Shaping a Nanobody Against a Bacterial DUF1554 Domain-Containing Protein

The surface this nanobody covers is mostly loops, rich in glycine and proline, together with a short piece of helix and a few strand residues. It belongs to a bacterial DUF1554 domain-containing protein. Every structure and every shift in binding described here is a computer prediction, not an experimental observation.

The target sequence is: MKQHIFLLAAMAALGVVSSDRGQSIGAEGAQASPAMSFFVTSTGSKTANLGGLRGADKVCRDLASAVGLGNKTWRAYLSAERDPDNGNKPTDARSRIGTGPWSNAKGVVVAKDLDELHARKGDADVFLDERGQRVPGQWPDSPKPTVHDILTGSTADGRVMAGKTCNDWTSEASDQQAQVGHSDGLGPGGDPSGRYAIWNSSHENGSCADTAPRGGAGRIYCFAAK

The starting nanobody is: QVQLVESGGGLVQAGGSLRLSCAASGLTFSLFGVGWFRQAPGKEREFVAAIYDHGFTKYADSVKGRFTISRDNSKNTQYLQMNSLKPEDTAVYYCAASLGDEDLVLENVDYWGQGTQVTVSS

A model of the two together, with the target as the first chain:
């Protein structure tokens, strides 16, 4: 499915005169669309210790700031089993990200609301990083290694998956693990379960000590919660 | 260091059976797509069978119904049971593994075993 909807890349501000301080505009470099409210992080983590939900949210904010959108309220799409900012109760990833709509770095709408978001499949041309690049995965001619495993700790419906959050994103233990999804919705073909198409909940990653072996890099999804 | 070591090849009469084994070290088979390819003299290496992390299996059309792939996670070993063997099954059989949740196809194989010869006489 891929070809559908895009082609609407809005050019972001360019920097020219010294940005100087922030308003000069040049015509260089790709910038995120001002409408960007969703991205896959372009950087990762060797382990699943992200510093908890707060550390992960900081990664989202820092990457968004690097492309000029740090003033939105960015939240990582991660569930936690005992969230210190929620009275040590569970927090579902879907509850952290607002209600949509969300658009990627090229201005393409990812989903209009939570129901549409959790009903769609992964897609390499939609689930882009904050600079508008496709995440290396199993789409044709993708670079290796595959890094389409994105940490979520969540069910397909965006709710906490107990035992699959790497101790709420603080673990580096090899005998603990995280649930991941496939940002491109791809994997071995012909599987009747359809599990590989699920952008937020395909399988577990096998280890909190090393996010790479099953096809990841410790990347996360970031959403603007308004 | 990843090593894949095949065993169980040999000479067998047409209609007979063999079971190939592949034991892995440095790689946990249950986490990846693993399986078998074969290469007959003068031919390209071709896919035979795969088993994936959740137990889903695939087979080449030429072996469906006759070959069965399985694994024993406690021994980190996969098996290919080959029944009703035909002379055209004669080949070197290679254990293979693919990382990253990829289809087990020739261009996606990350690790190969050394191969074990299967010869089916008529």
């Amino acid at each position: 499915m891929k070809q559908h909807i895009f082609l609407l890349a809005a050019m972001a501000a360019l920097g020219v005169v010294s940005s100087d301080r922030g308003q000069s505009i040049g015509a260089e470099g790709a910038q995120a669309s001002p409408a960007m409210s969703f991205f896959v992080t372009s950087t990762g983590s060797k382990t699943a210790n992200l510093g908890g939900l707060r550390g992960a949210d900081k990664v989202c904010r820092d990457l968004a700031s690097a492309v000029g959108l740090g003033n939105k309220t960015w939240r990582a799409y991660l569930s936690a089993e005992r969230d210190p900012d929620n009275g040590n109760k569970p927090t579902d990833a879907r509850s952290r990200i607002g209600t949509g709509p969300w658009s990627n770095a090229k201005g393409v709408v990812v989903a209009k609301d939570l129901d549409e978001l959790h009903a769609r499949k992964g897609d390499a041309d939609v689930f882009l990083d904050e600079r508008g690049q496709r995440v290396p995965g199993q789409w044709p001619d993708s670079p290796k290694p595959t890094v389409h495993d994105i940490l979520t700790g969540s069910t397909a419906d965006g709710r906490v998956m107990a035992g699959k959050t790497c101790n709420d994103w603080t673990s580096e233990a090899s005998d603990q693990q995280a649930q991941v999804g496939h940002s491109d919705g791809l994997g071995p073909g012909g599987d009747p379960s359809g599990r590989y198409a699920i952008w937020n909940s395909s399988h577990e990653n096998g280890s909190c000590a090393d996010t790479a072996p099953r096809g990841g890099a410790g990347r996360i999804y970031c959403f603007a919660a308004k | 260091q990843v090593q894949l070591v095949e065993s169980g090849g040999g000479l067998v009469q047409a209609g007979g059976s063999l079971r190939l084994s592949c034991a892995a070290s440095g790689l946990t088979f249950s986490l990846f797509g693993v399986g078998w390819f074969r290469q007959a003299p003068g031919k390209e290496r071709e896919f035979v069978a795969a088993i994936y992390d959740h137990g889903f299996t695939k087979y080449a059309d030429s072996v469906k119904g006759r070959f069965t792939i399985s694994r024993d996670n406690s021994k980190n070993t996969q098996y290919l049971q080959m029944n009703s063997l035909k002379p055209e099954d004669t080949a070197v059989y290679y254990c293979a593994a693919s990382l990253g949740d990829e289809d087990l196809v020739l261009e996606n194989v990350d690790y190969w075993g050394q191969g074990t010869q299967v010869t089916v006489s008529s």

Residues are numbered sequentially along each chain, without an antibody numbering scheme. At the start, the nanobody's first binding loop, CDR1, lies against target Pro213 and Arg214. CDR2 covers the target stretch from Pro188 to Tyr196, and CDR3 reaches target Gln138, His182 and His203. All changes are in the binder, and each mutant is made from and compared with the parent sequence, meaning the best design so far.

What happens when Leu31→Tyr, Tyr52→Leu and Gly100→Thr alter all three loops together? Predicted binding is greatly reduced, and the parent sequence stays. Leu31 rested on target Arg214 and Tyr52 on target Pro188, while the Gly100 backbone hydrogen-bonded to target Gln138. A branched threonine may fit poorly where glycine sat, but the mutant has no reliable pose to confirm this.

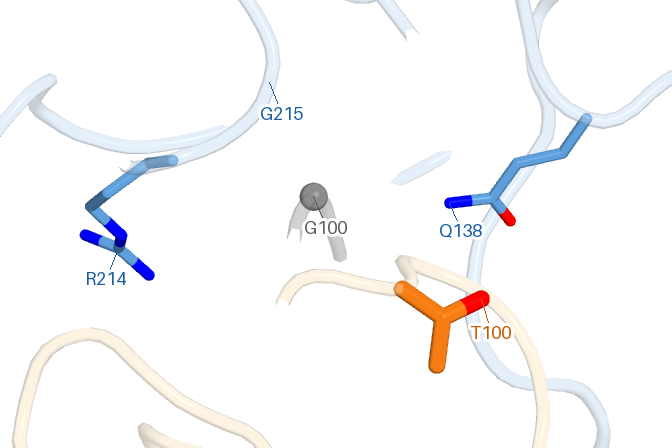
Gly100→Thr is overlaid on the parent pose, with the old residue gray, the new one orange, and target Gln138, Arg214 and Gly215 blue. These views use one predicted model apiece and draw its polar contacts as dashes; a bond that most other predictions lack is treated as absent in the text.

How does CDR3 respond to Leu99→Gln, Glu102→Ser and Asp103→Asn? Predicted binding is improved, making this the parent sequence. Leu99 only grazed target Pro213, whereas the Gln99 amide hydrogen-bonds to the backbone of target Thr146 and Ala212, which a hydrocarbon side chain cannot do. Ser102 gives up a salt bridge to target Lys144 but bonds to target Gln138, and Asn103 keeps the bond to the target Gly189 backbone. Glutamine plausibly helps, though its effect is not isolated.

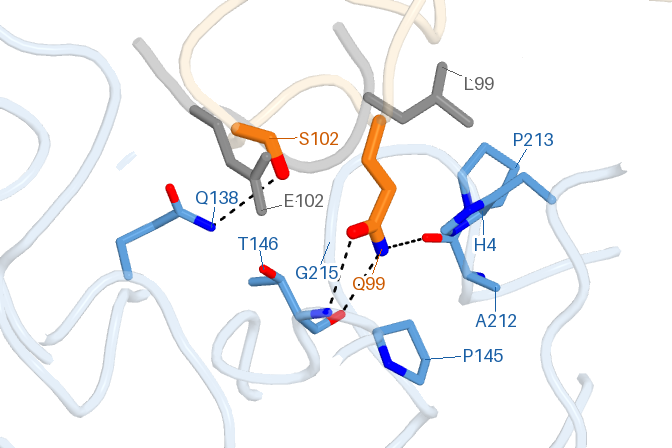
Leu99→Gln and Glu102→Ser appear with target Gln138, Thr146, Ala212 and Pro213.

What about Phe56→Tyr in CDR2, with Gly100→Leu and Asp101→Thr in CDR3? Predicted binding is sharply reduced. Asp101 hydrogen-bonded to target His148, His182 and His203, a cluster well suited to a carboxylate, and Gly100 paired backbone to backbone with target Pro213. Disturbing this segment may explain why no dependable complex emerges, although tyrosine also adds a hydroxyl beside the target's Gly189 to Pro192 loop.

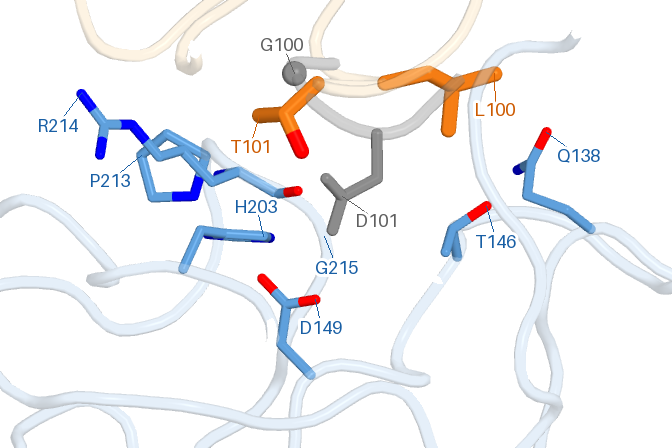
Asp101→Thr and Gly100→Leu are overlaid on the parent pose near target His203, Pro213 and Arg214.

Where do Phe56→Ile and the CDR3 changes Asn108→Gln, Asp110→Tyr and Tyr111→Phe lead? To greatly reduced predicted binding, with no settled pose. The flat Phe56 ring lay along target Gly189 to Pro192, and Asn108 hydrogen-bonded to target Lys144. Binder positions 110 and 111 had no lasting target contact, so any effect there may act through loop shape.

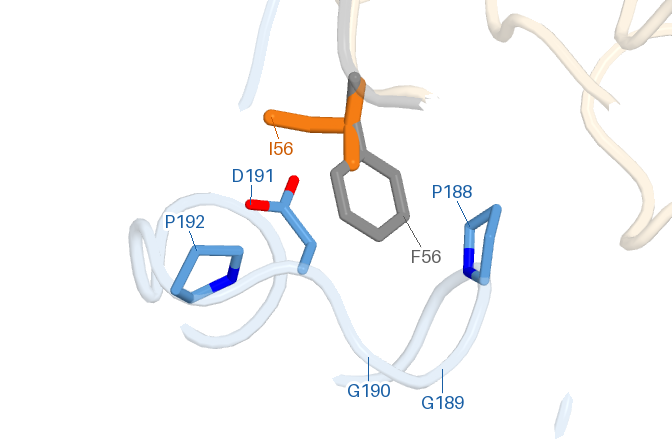
Phe56→Ile is set on the parent pose beside target Pro188 through Pro192.

What if Thr28→Ile in CDR1 joins Gln99→Leu, Gly100→Ser and Ser102→Glu? Predicted binding is reduced by a wide margin, and the nanobody's placement becomes uncertain. Leucine cannot make glutamine's bonds to the target backbone, and serine restricts the backbone angles available at binder position 100. Either could matter. Thr28 had no stable contact, and Glu102 restores the starting residue.

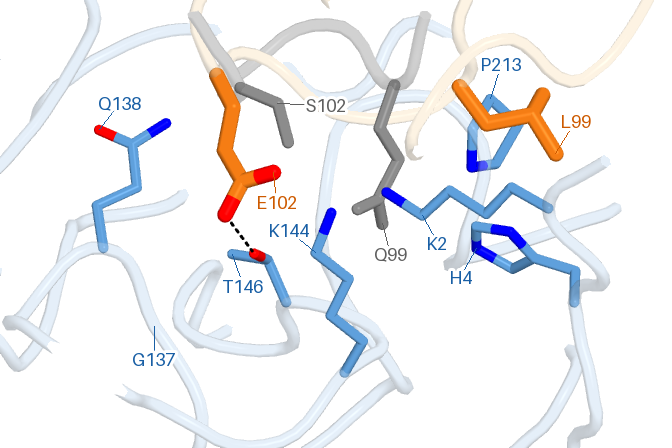
Gln99→Leu and Ser102→Glu are shown with target Gln138, Lys144, Thr146 and Pro213.

How does CDR2 take His54→Trp and Phe56→Thr? Predicted binding is essentially unchanged, so the parent sequence is kept. His54 leaned on target Arg195, while tryptophan merely brushes that residue and target Asp191. Thr56 touches only Gly190 of the target loop that phenylalanine covered. The thinner contacts do not explain the level outcome, but evidently neither original ring is indispensable.

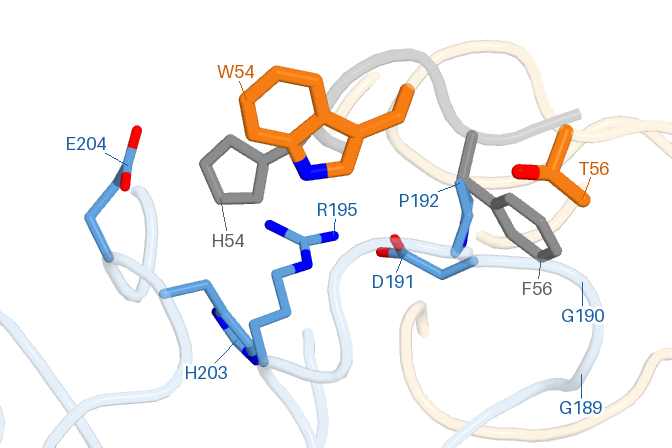
His54→Trp and Phe56→Thr are drawn with target Gly190, Asp191 and Arg195.

What follows from Tyr52→Leu, Gln99→Val, Asp101→Asn and Asn103→Asp? Predicted binding is strongly reduced, leaving no trustworthy pose. Asparagine nearly matches aspartate in shape but lacks its charge, which the target histidines may prefer. However, valine also removes the Gln99 amide, and leucine replaces the ring against target Pro188, so charge is only one candidate.

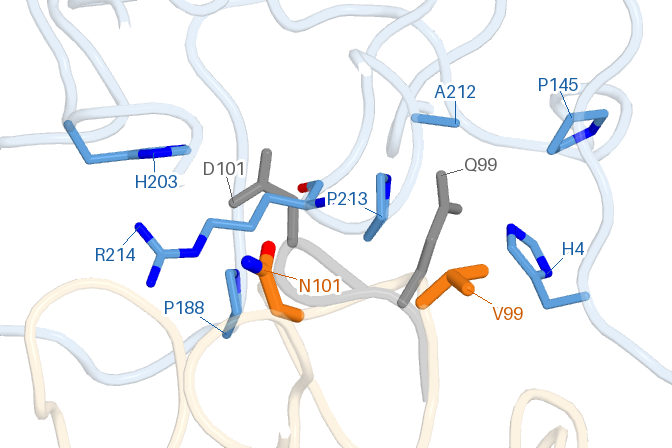
Asp101→Asn and Gln99→Val are placed on the parent pose near target His203, Ala212 and Arg214.

And Leu31→Lys, Asp101→Ser, Asn108→Thr and Tyr111→Phe? Here predicted binding is greatly reduced, and the complex cannot be placed reliably. Leu31 nestled against target Gly206, Pro213 and Arg214, where lysine would bring like charges together. Serine is neutral and probably too short to span the target histidines as Asp101 did. The Asn108 bond to target Lys144 may also be lost.

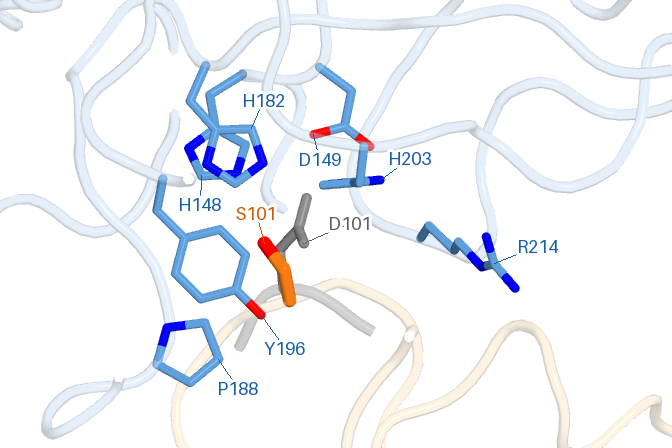
Asp101→Ser is overlaid on the parent pose among target His148, His182 and His203.

What do Phe29→Ser in CDR1 and Ser102→Glu in CDR3 do together? Predicted binding is improved, and both carry forward into the parent sequence. Where serine bonded to target Gln138, the longer glutamate lies against it and reaches target Thr146 with a hydrogen bond. Phe29 had no steady contact and Ser29 only skims target Gly206, yet CDR1 seems to resettle. Binder Ser30 gains a bond to target Arg214, and binder Phe32 meets target Pro188 and Tyr196, while binder Leu31 loses its packing. Ser102→Glu also appeared in a discarded mutant, which shows how much the accompanying changes matter.

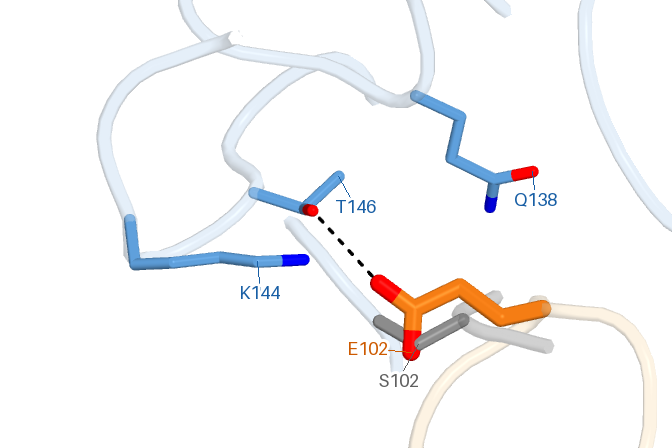
Ser102→Glu is shown with target Gln138, Lys144 and Thr146.

How do Leu31→Trp, Phe56→Asn, Lys58→His and Asn103→Trp fare? Predicted binding is heavily reduced, with no clear docking arrangement. Lys58 and Asn103 both hydrogen-bonded to the backbone of target Gly189, and Phe56 covered the same loop. A shorter histidine and a bulky tryptophan may break that grip just as the phenyl ring is removed.

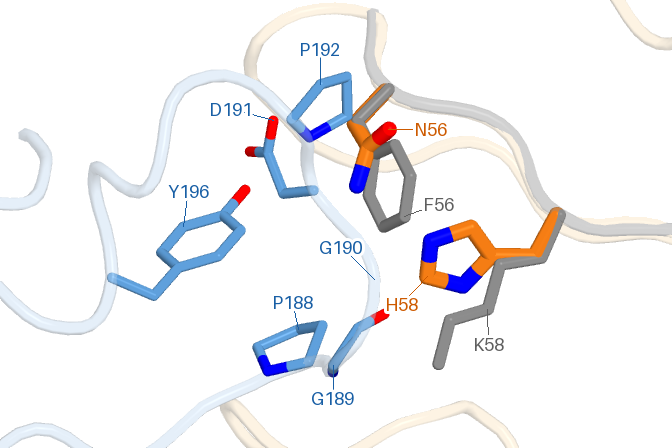
Phe56→Asn and Lys58→His are set on the parent pose beside target Pro188 through Pro192.

What comes of Phe32→His, Phe56→His, Lys58→Asn and Asn103→His? Predicted binding is far reduced, and the pose is uncertain. The binder's partners for target Gly189 are again replaced together. In addition, Phe32 sat among target Pro188, Tyr196, His203 and Arg214, a niche that a smaller, more polar histidine may fill poorly.

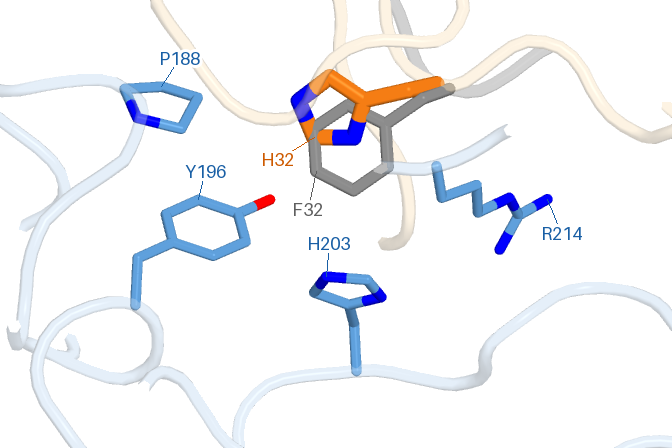
Phe32→His is placed on the parent pose among target Pro188, Tyr196, His203 and Arg214.

Which way do His54→Phe, Gly100→Ser and Glu102→Asp move the design? Toward greatly reduced predicted binding, without a dependable pose. Aspartate keeps the charge of Glu102 but may fall short of target Thr146. Gly100 only grazed target Pro213 and Arg214, so its value may lie in backbone freedom. Phenylalanine beside target Arg195 is a less obvious cause, since tryptophan was tolerated there.

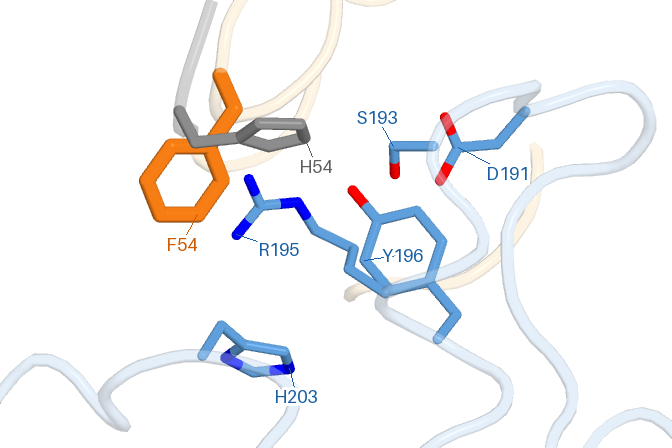
His54→Phe appears with target Asp191, Arg195 and Tyr196.

What is the effect of Ser30→Asp, Asp53→Leu and Phe56→Asn? Predicted binding is steeply reduced, and no convincing complex forms. Ser30 hydrogen-bonded to target Arg214, and Asp53 to target Tyr196. Leucine cannot accept that tyrosine's hydrogen bond, and asparagine offers the target loop less surface than Phe56. Any attraction between Asp30 and the arginine apparently fails to compensate.

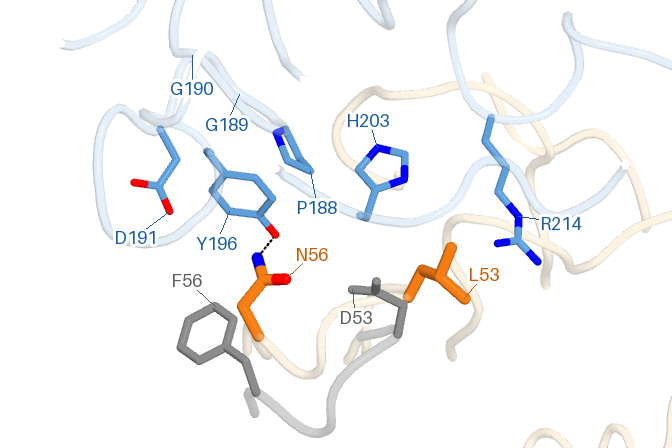
Phe56→Asn and Asp53→Leu are drawn with target Gly190, Tyr196 and Arg214.

What should we expect from Phe56→His, Asp101→Ser and Glu102→Met? Predicted binding proves greatly reduced, with placement unresolved. In the parent sequence, Asp101 bonds to target Gln138 as well as the histidine cluster, and Glu102 bonds to target Thr146. Removing both carboxylates probably undoes this polar network, though the change at position 56 may contribute.

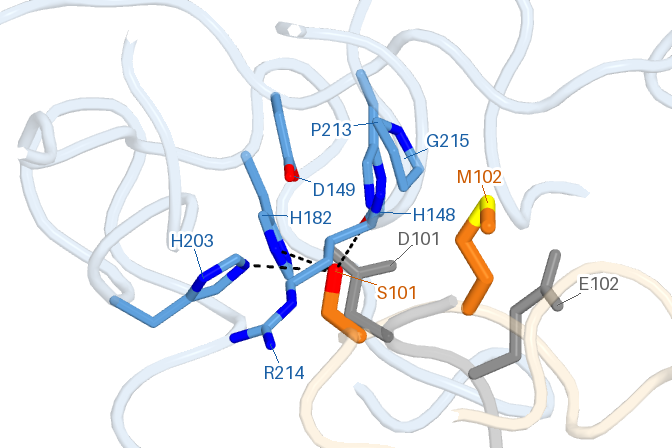
Asp101→Ser and Glu102→Met appear with target His148, His182, His203 and Arg214.

How about Gln99→Val, Asp101→Leu and Glu102→Ser, all in CDR3? Predicted binding is severely reduced, and there is no reliable pose. Gln99 lay against target Pro213, and Glu102 against target Gln138. Ser102 served in an earlier parent sequence, so suspicion falls more on the other changes, particularly leucine, whose side chain offers the target histidines no hydrogen bonds.

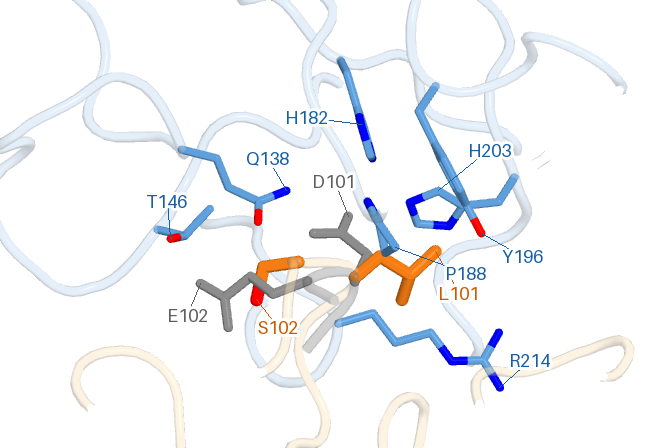
Asp101→Leu and Glu102→Ser are shown with target Gln138, Thr146, His182 and His203.

What results from Thr28→Ile, Leu31→Ile and Gly33→Ser in CDR1, plus Asn103→Glu? Predicted binding is improved, and this mutant becomes the parent sequence. Leu31 scarcely reached target Arg214, but now the backbones of binder Ile31 and Ser29 hydrogen-bond to it and binder Asp101 presses against it, although binder Ser30 loses a bond there. Glu103 preserves the link to target Gly189. Positions 28 and 33 make no lasting contact before or after. Together the changes may seat CDR1 better around the arginine.

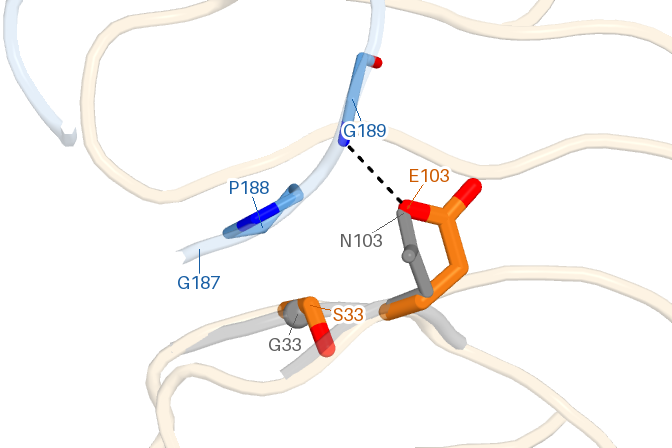
Asn103→Glu and Gly33→Ser are drawn with target Gly187, Pro188 and Gly189.

Where do Val34→Thr, His54→Gly and Glu103→Asp leave the design? Predicted binding is reduced, and the changes are dropped. Glycine gives up most of the His54 contact with target Arg195. Binder Asp53 also loses its bond to target Tyr196, and binder Asp101 its packing against target Arg214. Asp103 still bonds to target Gly189 and now touches target Pro188, while position 34 stays off the interface. A looser CDR2 is one possible cause.

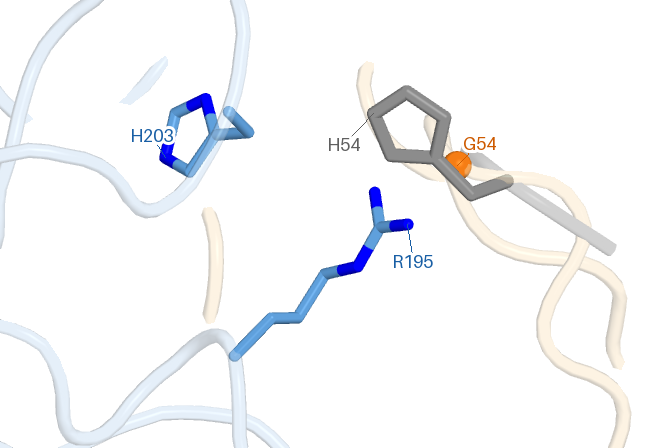
His54→Gly is shown with target Arg195 and His203.

The best design overall carries Thr28→Ile, Phe29→Ser, Leu31→Ile, Gly33→Ser, Leu99→Gln and Asp103→Glu, with Glu102 back as it began. Its predicted binding is greatly improved over the start, and its interface is modelled with confidence.

Its sequence is: QVQLVESGGGLVQAGGSLRLSCAASGLISSIFSVGWFRQAPGKEREFVAAIYDHGFTKYADSVKGRFTISRDNSKNTQYLQMNSLKPEDTAVYYCAASQGDEELVLENVDYWGQGTQVTVSS

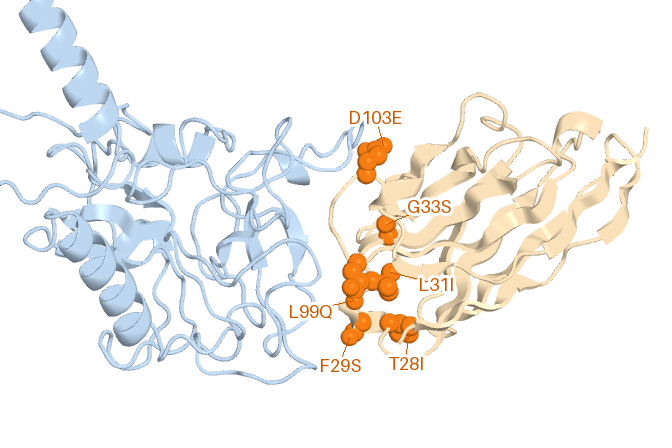
The whole complex shows the target in pale blue and the binder in pale orange, with side chains that differ from the start as orange spheres.

What, then, does this target want from a binder? The predictions favor a short carboxylate, Asp101, facing target His148, His182 and His203, despite the like charge of target Asp149 nearby. Around it they favor a flexible Gly100, a polar Gln99 beside target Pro213, and a Glu102 long enough to reach target Thr146. CDR1 does best offering its backbone to target Arg214 and the aromatic Phe32 to target Pro188 and Tyr196, with Asp53 from CDR2 bonding to that same tyrosine. The target's Pro188 to Pro192 loop suits the rings of binder Tyr52 and Phe56, plus hydrogen-bonding side chains at binder positions 58 and 103.

The predictions argue against replacing binder Gly100 or Asp101, stripping the side chain from position 54, or exchanging the partners of target Gly189 all at once. Because every mutant combines changes, these preferences are inferences from recurring patterns, and none is established for a residue alone.